# Side-chain swaps in a nanobody against the SUV3 helicase

The target was the mitochondrial DExH-box ATP-dependent RNA helicase DExH16 (SUV3) of Arabidopsis thaliana.

Target sequence: LVEDILKVTGDDVEVHTYERLSPLVPLKVPVSSVSSIKTGDCLVTFSRKDIYAYKKTIERAGKHLCSVVYGSLPPETRTAQATRFNDETNDFDVLVASDAIGMGLNLNISRIIFSTLQKYDGSETRDLTVSEIKQIAGRAGRFQSKFPIGEVTCLHKEDLPLLHSSLKSPSPILERAGLFPTFDLLS

Starting nanobody, numbered sequentially: EVQLVESGGGLVQPGGSLRLSCAASGFTFSEYDMGWFRQAPGQEREFVALISWSGYDTYYSDSAKGRFTISRDNAKNTVYLQMNSLKPEDTGVYFCAAGEYSDTLDFEYDYWGQGTQVTVSS

The two are predicted to dock like this:
């Protein structure tokens, strides 16, 4: 009610000073065990074989079902997987995905978990670049309300130093509706 | 010895229905994704449907979606394909396949059945 009055009579006073907050919290503790997977997690990996292997491993623990997203999925299937993940009325509350996350998709991710910070690029296995790490990590929390906080960590403790150092530079993450990189990592 | 044995094929008129079964033995059925493929004479084998090991996920080709239903019974080590509204284009040999980490793309399946003939003609 008070907000409505201010919008009518003095909306030029404070509207420009409000910022949208989408904070990203790098966690200090890895997800070392399937038992630490929780609702809203997105486990990122870089091959279709690994996507389905992690999905099976997580589902066998009996606490979560997983949607999957990767670049070579047909568009209708990618949309159905994303819708199922976002739908709080079903048990598909974890996502296993490639770094092709979310192009044209709205994904309500609470925590990004890197299974590895290396990928095969068609000729060699290499570390992810700082830009790649930031883009993937930035998917956590971007489409939630301004109060939810996005989290990011790794499966393996050994990867945390590179994750944290990559995220220390000033955040390039700006609110850009519908602008995500297009990936085709699994074809 | 691993065996996948399809049954339930036959001759049916357009618009009719068939239910295919695939009985599995020789491996831990409940740990495998199961799929159905088909092959018409002179054509490549094509994906029809896939069901995950848990039964919670199903995938269909465009030609099968809306008409075919894949299901599994882990207690009986059997996967099924219910085919409704059959068309002459559905004619072919239908194969059951099993894979540990299978998807709808040309990912390698570990085991294949010998197939059952489905013929749709007036």
């Amino acid at each position: 009610l008070v907000e409505d009055i201010l919008k009518v009579t003095g909306d030029d006073v404070e509207v420009h000073t409000y910022e949208r907050l989408s904070p990203l919290v790098p966690l200090k503790v890895p997800v070392s065990s399937v038992s630490s997977i929780k609702t809203g997690d997105c486990l990122v990996t870089f091959s279709r074989k690994d996507i389905y292997a992690y999905k099976k491993t997580i589902e066998r623990a009996g606490k979560h079902l997983c949607s999957v997203v990767y670049g070579s999925l047909p568009p209708e299937t990618r949309t159905a997987q994303a819708t199922r993940f976002n739908d709080e009325t079903n048990d598909f509350d974890v996502l296993v995905a490639s770094d092709a996350i979310g192009m044209g998709l709205n994904l309500n991710i609470s925590r990004i978990i890197f299974s590895t910070l290396q990928k095969y690029d068609g000729s060699e296995t290499r570390d992810l670049t700082v830009s790649e790490i930031k883009q993937i990590a930035g998917r956590a929390g971007r489409f939630q309300s301004k109060f939810p906080i996005g989290e990011v960590t790794c499966l393996h403790k050994e990867d945390l130093p590179l994750l944290h150092s990559s995220l220390k530079s000033p955040s390039p993450i700006l609110e850009r509706a519908g602008l995500f990189p297009t990936f085709d990592l699994l074809s | 010895e691993v065996q996948l044995v399809e049954s339930g094929g036959g001759l049916v008129q357009p618009g009719g229905s068939l239910r295919l079964s695939c009985a599995a033995s020789g491996f831990t059925f409940s740990e495998y994704d199961m799929g159905w493929f088909r092959q018409a004479p002179g054509q490549e084998r094509e994906f029809v449907a896939l069901i995950s090991w848990s039964g919670y996920d199903t995938y269909y080709s465009d030609s099968a979606k809306g008409r075919f239903t894949i299901s599994r019974d882990n207690a009986k080590n059997t996967v099924y394909l219910q085919m409704n509204s059959l068309k002459p284009e559905d004619t072919g040999v239908y194969f059951c396949a099993a894979g540990e980490y299978s998807d709808t793309l040309d990912f390698e399946y570990d085991y294949w059945g010998q197939g059952t003939q489905v013929t749709v003609s007036s």

All structures and binding outcomes described here were predicted computationally, not measured.

## Round 1: S54H

Binder Ser54, in CDR2, only grazed target Glu59. The histidine variant was probably a poorer predicted binder than the starting design, which remained the reference. The complex could not be modelled reliably, so no contact explained the result.

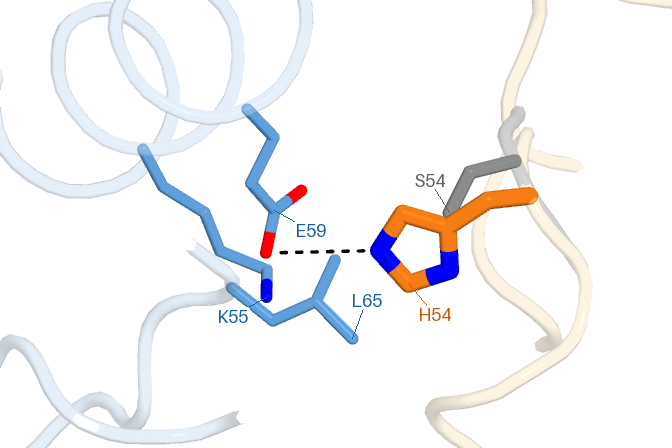
S54H, with the old side chain in gray, the new one in orange, and target Lys55, Glu59 and Leu65 in blue. The close-ups each come from a single predicted structure, whose polar contacts are dashed; only those that persist from model to model count as bonds in the text.

## Round 2: T104Y

Binder Thr104, in CDR3, had no stable target contact. Predicted affinity was essentially unchanged, and the swap was not kept. The tyrosine lay against target Leu73, Pro74 and Thr77, but binder Trp53 lost target Glu59 and binder Glu100 lost its backbone hydrogen bond to target Lys56. Gains and losses may have cancelled.

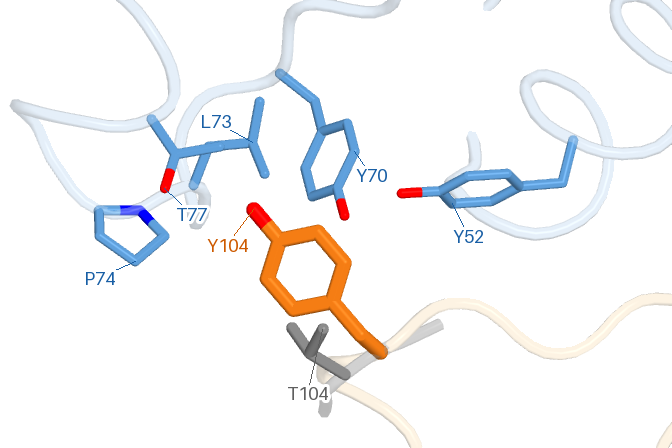
T104Y with target Tyr52, Tyr70, Leu73, Pro74 and Thr77.

## Round 3: V48I

Val48, in the binder framework, did not engage the target. The swap was predicted to be damaging, with some doubt, and was dropped. No dependable binding geometry emerged to show why an extra methyl group would matter.

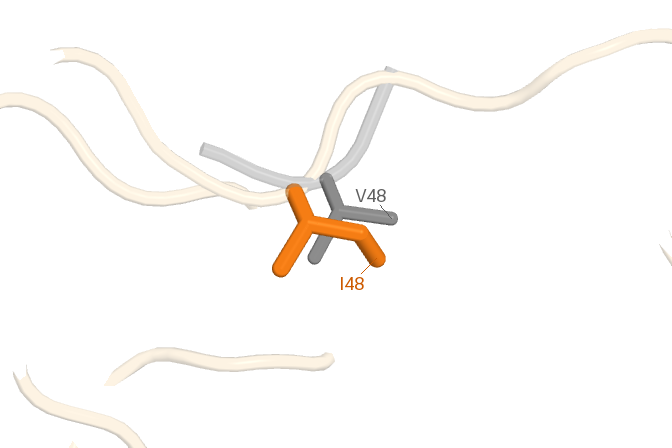
V48I, with no target residue close enough to draw.

## Round 4: Q43K/T104F

Neither framework Gln43 nor CDR3 Thr104 of the binder touched the target consistently. The pair probably underperformed in silico and was discarded. Its placement was uncertain, and neither swap could be singled out.

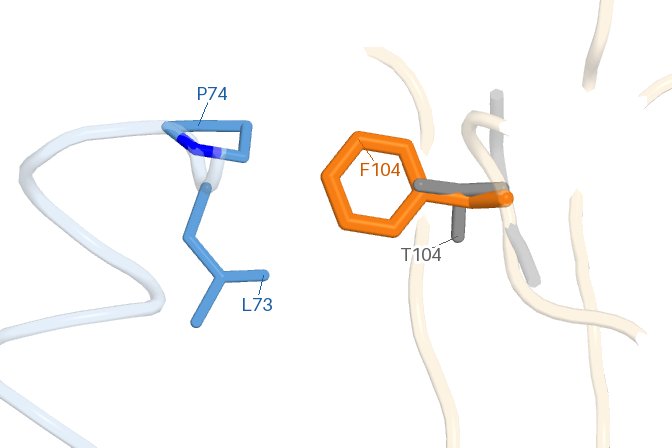
T104F with target Leu73 and Pro74.

## Round 5: E1D/M34V/T104F

Binder Glu1 (framework), Met34 (CDR1) and Thr104 all lacked persistent contacts. The combination was predicted to be tolerated, without gain, and the reference stood. The modelled complex was again too uncertain to interpret.

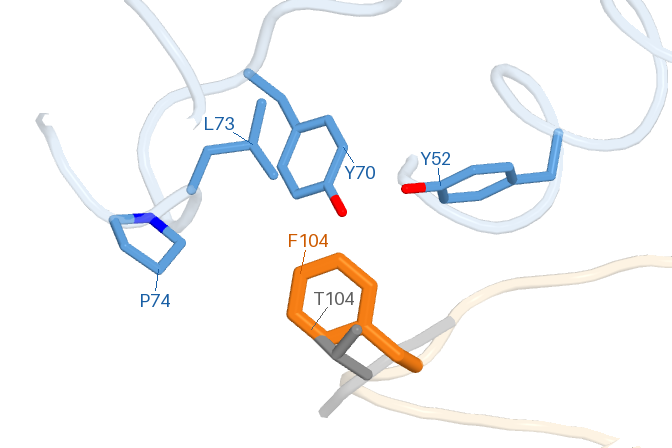
T104F with target Tyr52, Tyr70, Leu73 and Pro74.

## Round 6: Y56R/T104Y

Binder Tyr56, in CDR2, rested on target Leu65, while binder Thr104 had no regular partner. This variant was predicted to bind far more tightly and became the reference.

Binder Arg56 kept the Leu65 contact and added a salt bridge to target Asp91, as suits a long aliphatic chain with a positive tip. Binder Tyr104 met target Val68, hydrogen-bonded to target Arg84 and made a backbone hydrogen bond to target Tyr52. Binder Asp57, Tyr59 and Leu105 gained contacts with target Phe92, Thr77 and Leu73, respectively. Because T104Y alone had been neutral, the gain plausibly needed Arg56, either by itself or together with the tyrosine.

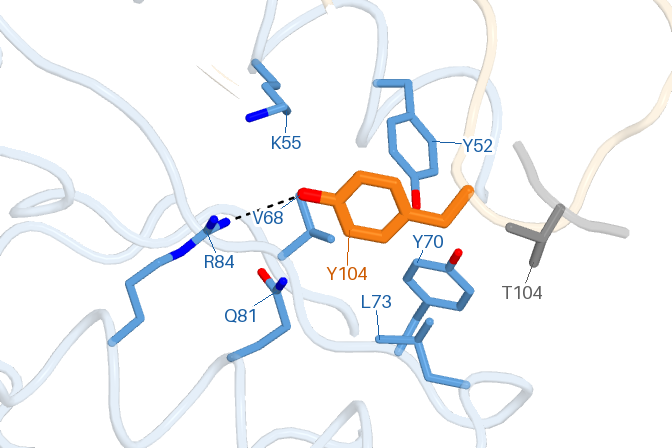
T104Y with target Tyr52, Lys55, Val68, Tyr70, Leu73, Gln81 and Arg84.

## Round 7: S102P

Binder Ser102, in CDR3, brushed target Tyr52. Predicted affinity was lower with proline, so serine stayed. Proline pressed against target Tyr52, Ala53 and Lys56, but the nanobody shifted. Binder Asp103 gained contacts with target Lys49 while losing target Tyr52 and its salt bridge to target Arg48. The rigid ring may have redirected the loop at a cost that the new packing did not repay.

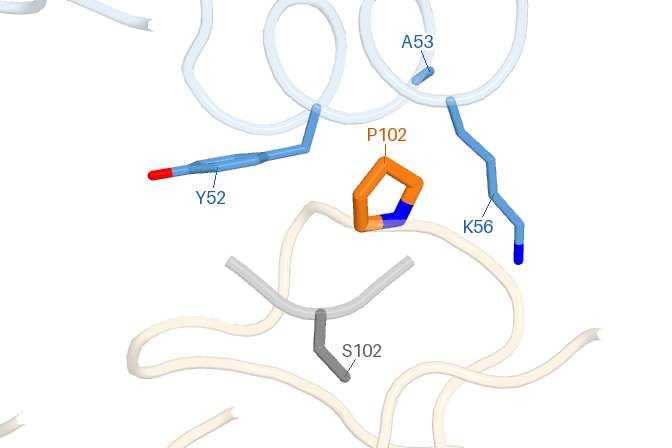
S102P with target Tyr52, Ala53 and Lys56.

## Round 8: Q43K/S54H/F95Y

In the reference, binder Ser54 and framework Gln43 and Phe95 made no lasting target contact. The variant outperformed it in silico, and all three swaps were carried forward.

Only His54 reached the target, hydrogen-bonding to its Glu59 and packing against Glu59 and Leu65. An imidazole suits such a mixed polar and nonpolar patch, making this the likeliest contributor, although it was not isolated here. S54H alone had probably hurt the starting design, so any benefit may have depended on the round 6 swaps or the accompanying framework changes.

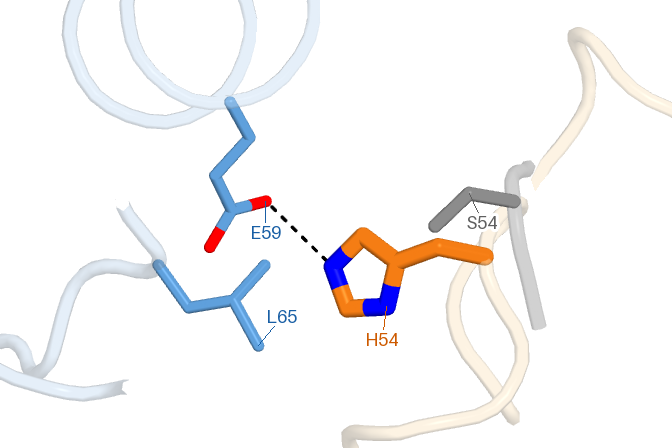
S54H with target Glu59 and Leu65.

## Round 9: S52Y/V79L

Binder Ser52 (CDR2) and Val79 (framework) had no stable partners on the target. Predicted binding was about the same, and neither swap was kept. The new tyrosine leaned on target Lys55, while binder Arg56 lost a contact with target Phe92, possibly an even trade.

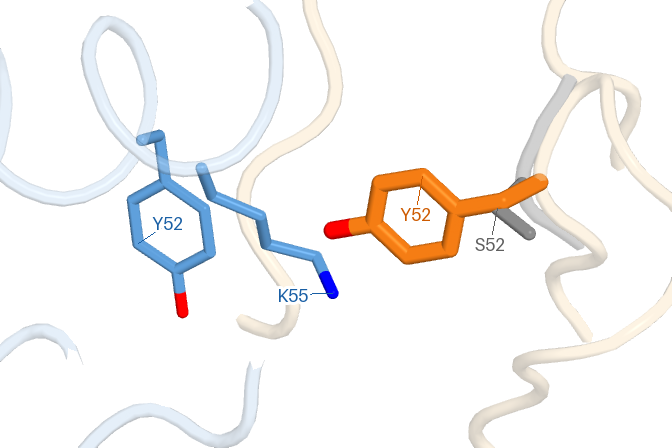
Binder swap S52Y with target Tyr52 and Lys55.

## Round 10: V48I/K87R/Q117L

Binder framework residues Val48, Lys87 and Gln117 lay outside the interface. The variant matched the reference in silico and was set aside. None of the replacements reached the target, consistent with the lack of effect.

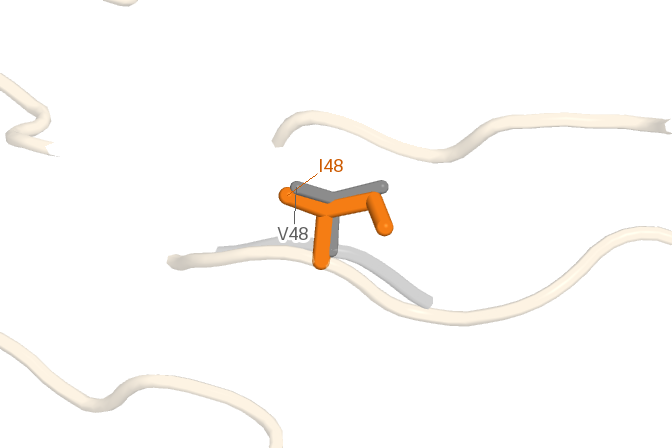
V48I, with no target residue in range.

## Round 11: E1D/V79L

Neither Glu1 nor Val79 of the binder framework engaged the target. These conservative swaps were predicted to be tolerated but were not adopted. Both stayed off the interface. Salt bridges appeared from binder Glu31 to target Arg60 and from binder Asp33 to target Lys56, without evident benefit.

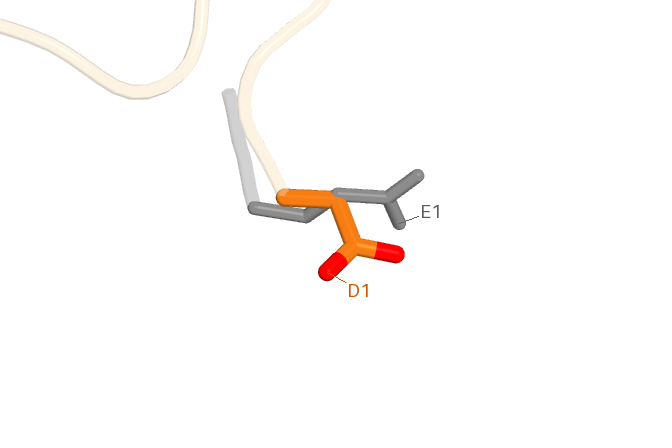
E1D, with no target residue nearby.

## Round 12: A75S/V79L

Binder Ala75, like Val79, was a framework residue without target contacts. Predicted affinity held level, leaving the reference unchanged. Neither new side chain met the target, and the contact changes elsewhere apparently mattered little.

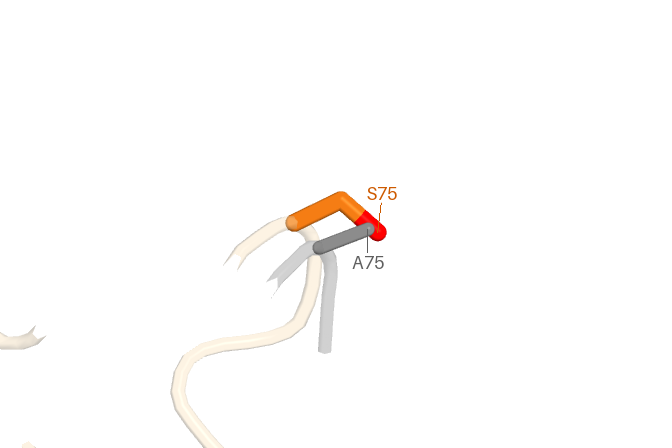
A75S, with no target residue near enough to show.

## Round 13: M34V/V79L/K87R/Y109S

Binder Met34 (CDR1), Val79 and Lys87 (framework) and Tyr109 (CDR3) all lacked steady contacts. Together the swaps were predicted to be advantageous, and the variant became the reference.

The new residues did not touch the target either. Binder Glu31, Asp33 and Lys65 gained salt bridges to target Arg60, Lys56 and Glu76, respectively, while binder Tyr104 lost target Tyr52 and Val68. An indirect effect on loop shape was possible, but these bridges had also appeared in neutral rounds and did not explain the gain. Only Y109S was previously untried, and its effect was not isolated.

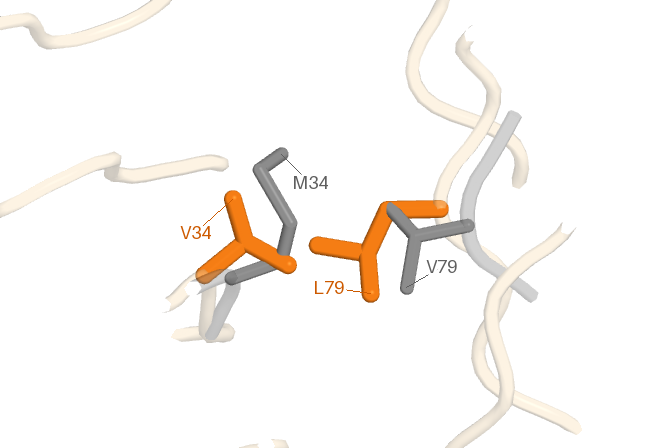
M34V and V79L, with no target residue in range.

## Round 14: A49G/A64E

Binder framework residues Ala49 and Ala64 made no regular target contact. The variant was an equivalent predicted binder and was not retained. Both positions remained uninvolved. Binder Tyr104 regained its backbone hydrogen bond to target Tyr52 as binder Asp33 lost its salt bridge, changes that may have offset each other.

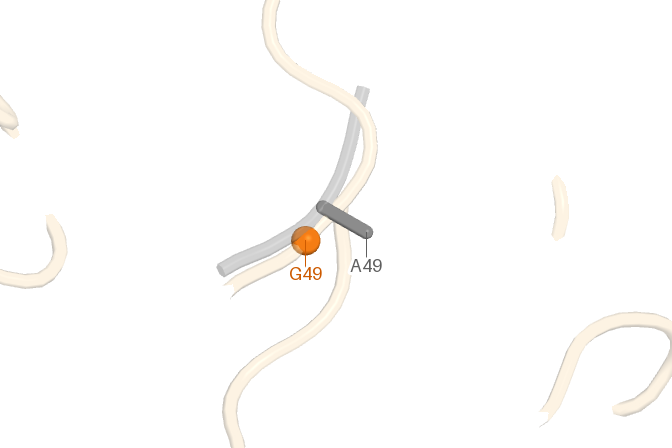
A49G, with no target residue nearby.

## Round 15: E1D/S52Y

Binder Glu1 and Ser52 still had no consistent target partners. The variant was predicted to bind more weakly, and the reference stood. The tyrosine again lay on target Lys55, but binder Glu31 and Lys65 lost their salt bridges and binder Tyr101 left target Tyr52. Each swap had appeared in neutral combinations, so the bulky ring may have been harder to accommodate in this background, although E1D could not be excluded.

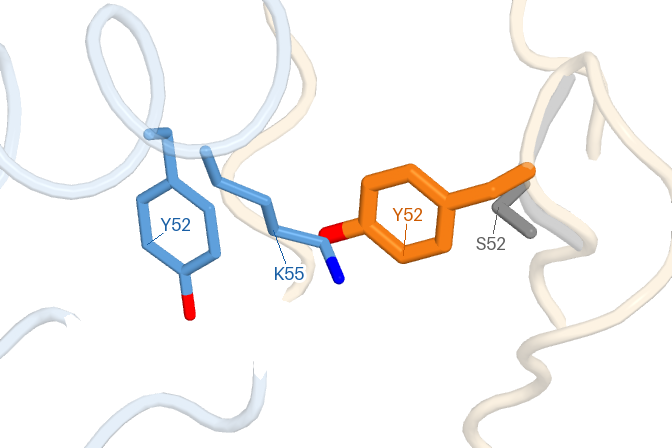
Binder swap S52Y with target Tyr52 and Lys55.

## The resulting design

The round 13 design was the best overall and a far better predicted binder than the start. It carried M34V/Q43K/S54H/Y56R/V79L/K87R/F95Y/T104Y/Y109S.

Final sequence: EVQLVESGGGLVQPGGSLRLSCAASGFTFSEYDVGWFRQAPGKEREFVALISWHGRDTYYSDSAKGRFTISRDNAKNTLYLQMNSLRPEDTGVYYCAAGEYSDYLDFESDYWGQGTQVTVSS

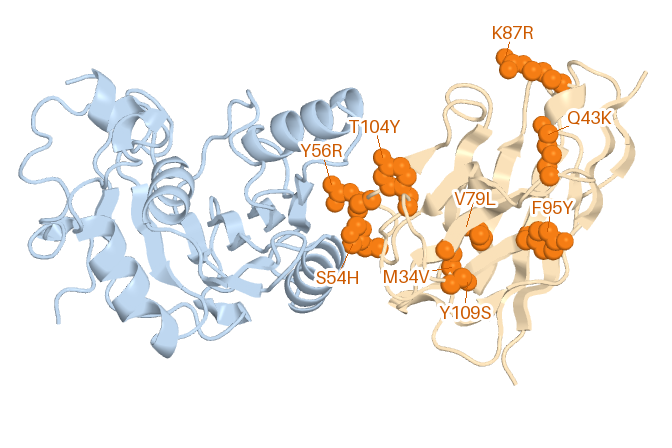
The final complex, with the target in pale blue, the binder in pale orange and the changed side chains as orange spheres.

## What the predictions favored

The final, confidently modelled interface paired acidic binder residues with a largely basic target surface: Glu31 with Arg60, Asp33 with Lys56, Asp57 with Lys55 and Arg84, and Asp103 with Arg48. Binder aromatics Trp53 and Tyr101 covered the helical stretch from target Tyr52 to Arg60, while binder Tyr104 and Leu105 supplied packing against target Leu73 and Tyr70.

Opposite the target's acidic residues, the favored designs offered positive or hydrogen-bonding side chains. Binder Arg56 bridged to target Asp91 while lying across target Leu65 and Phe92, binder His54 engaged target Glu59, and binder Lys65 paired with target Glu76. Arg56 and His54 were favored only within combinations.

The predictions argued against proline at binder position 102 and gave no support to tyrosine at 52 or phenylalanine at 104. Added packing alone was not enough, particularly when existing salt bridges were lost.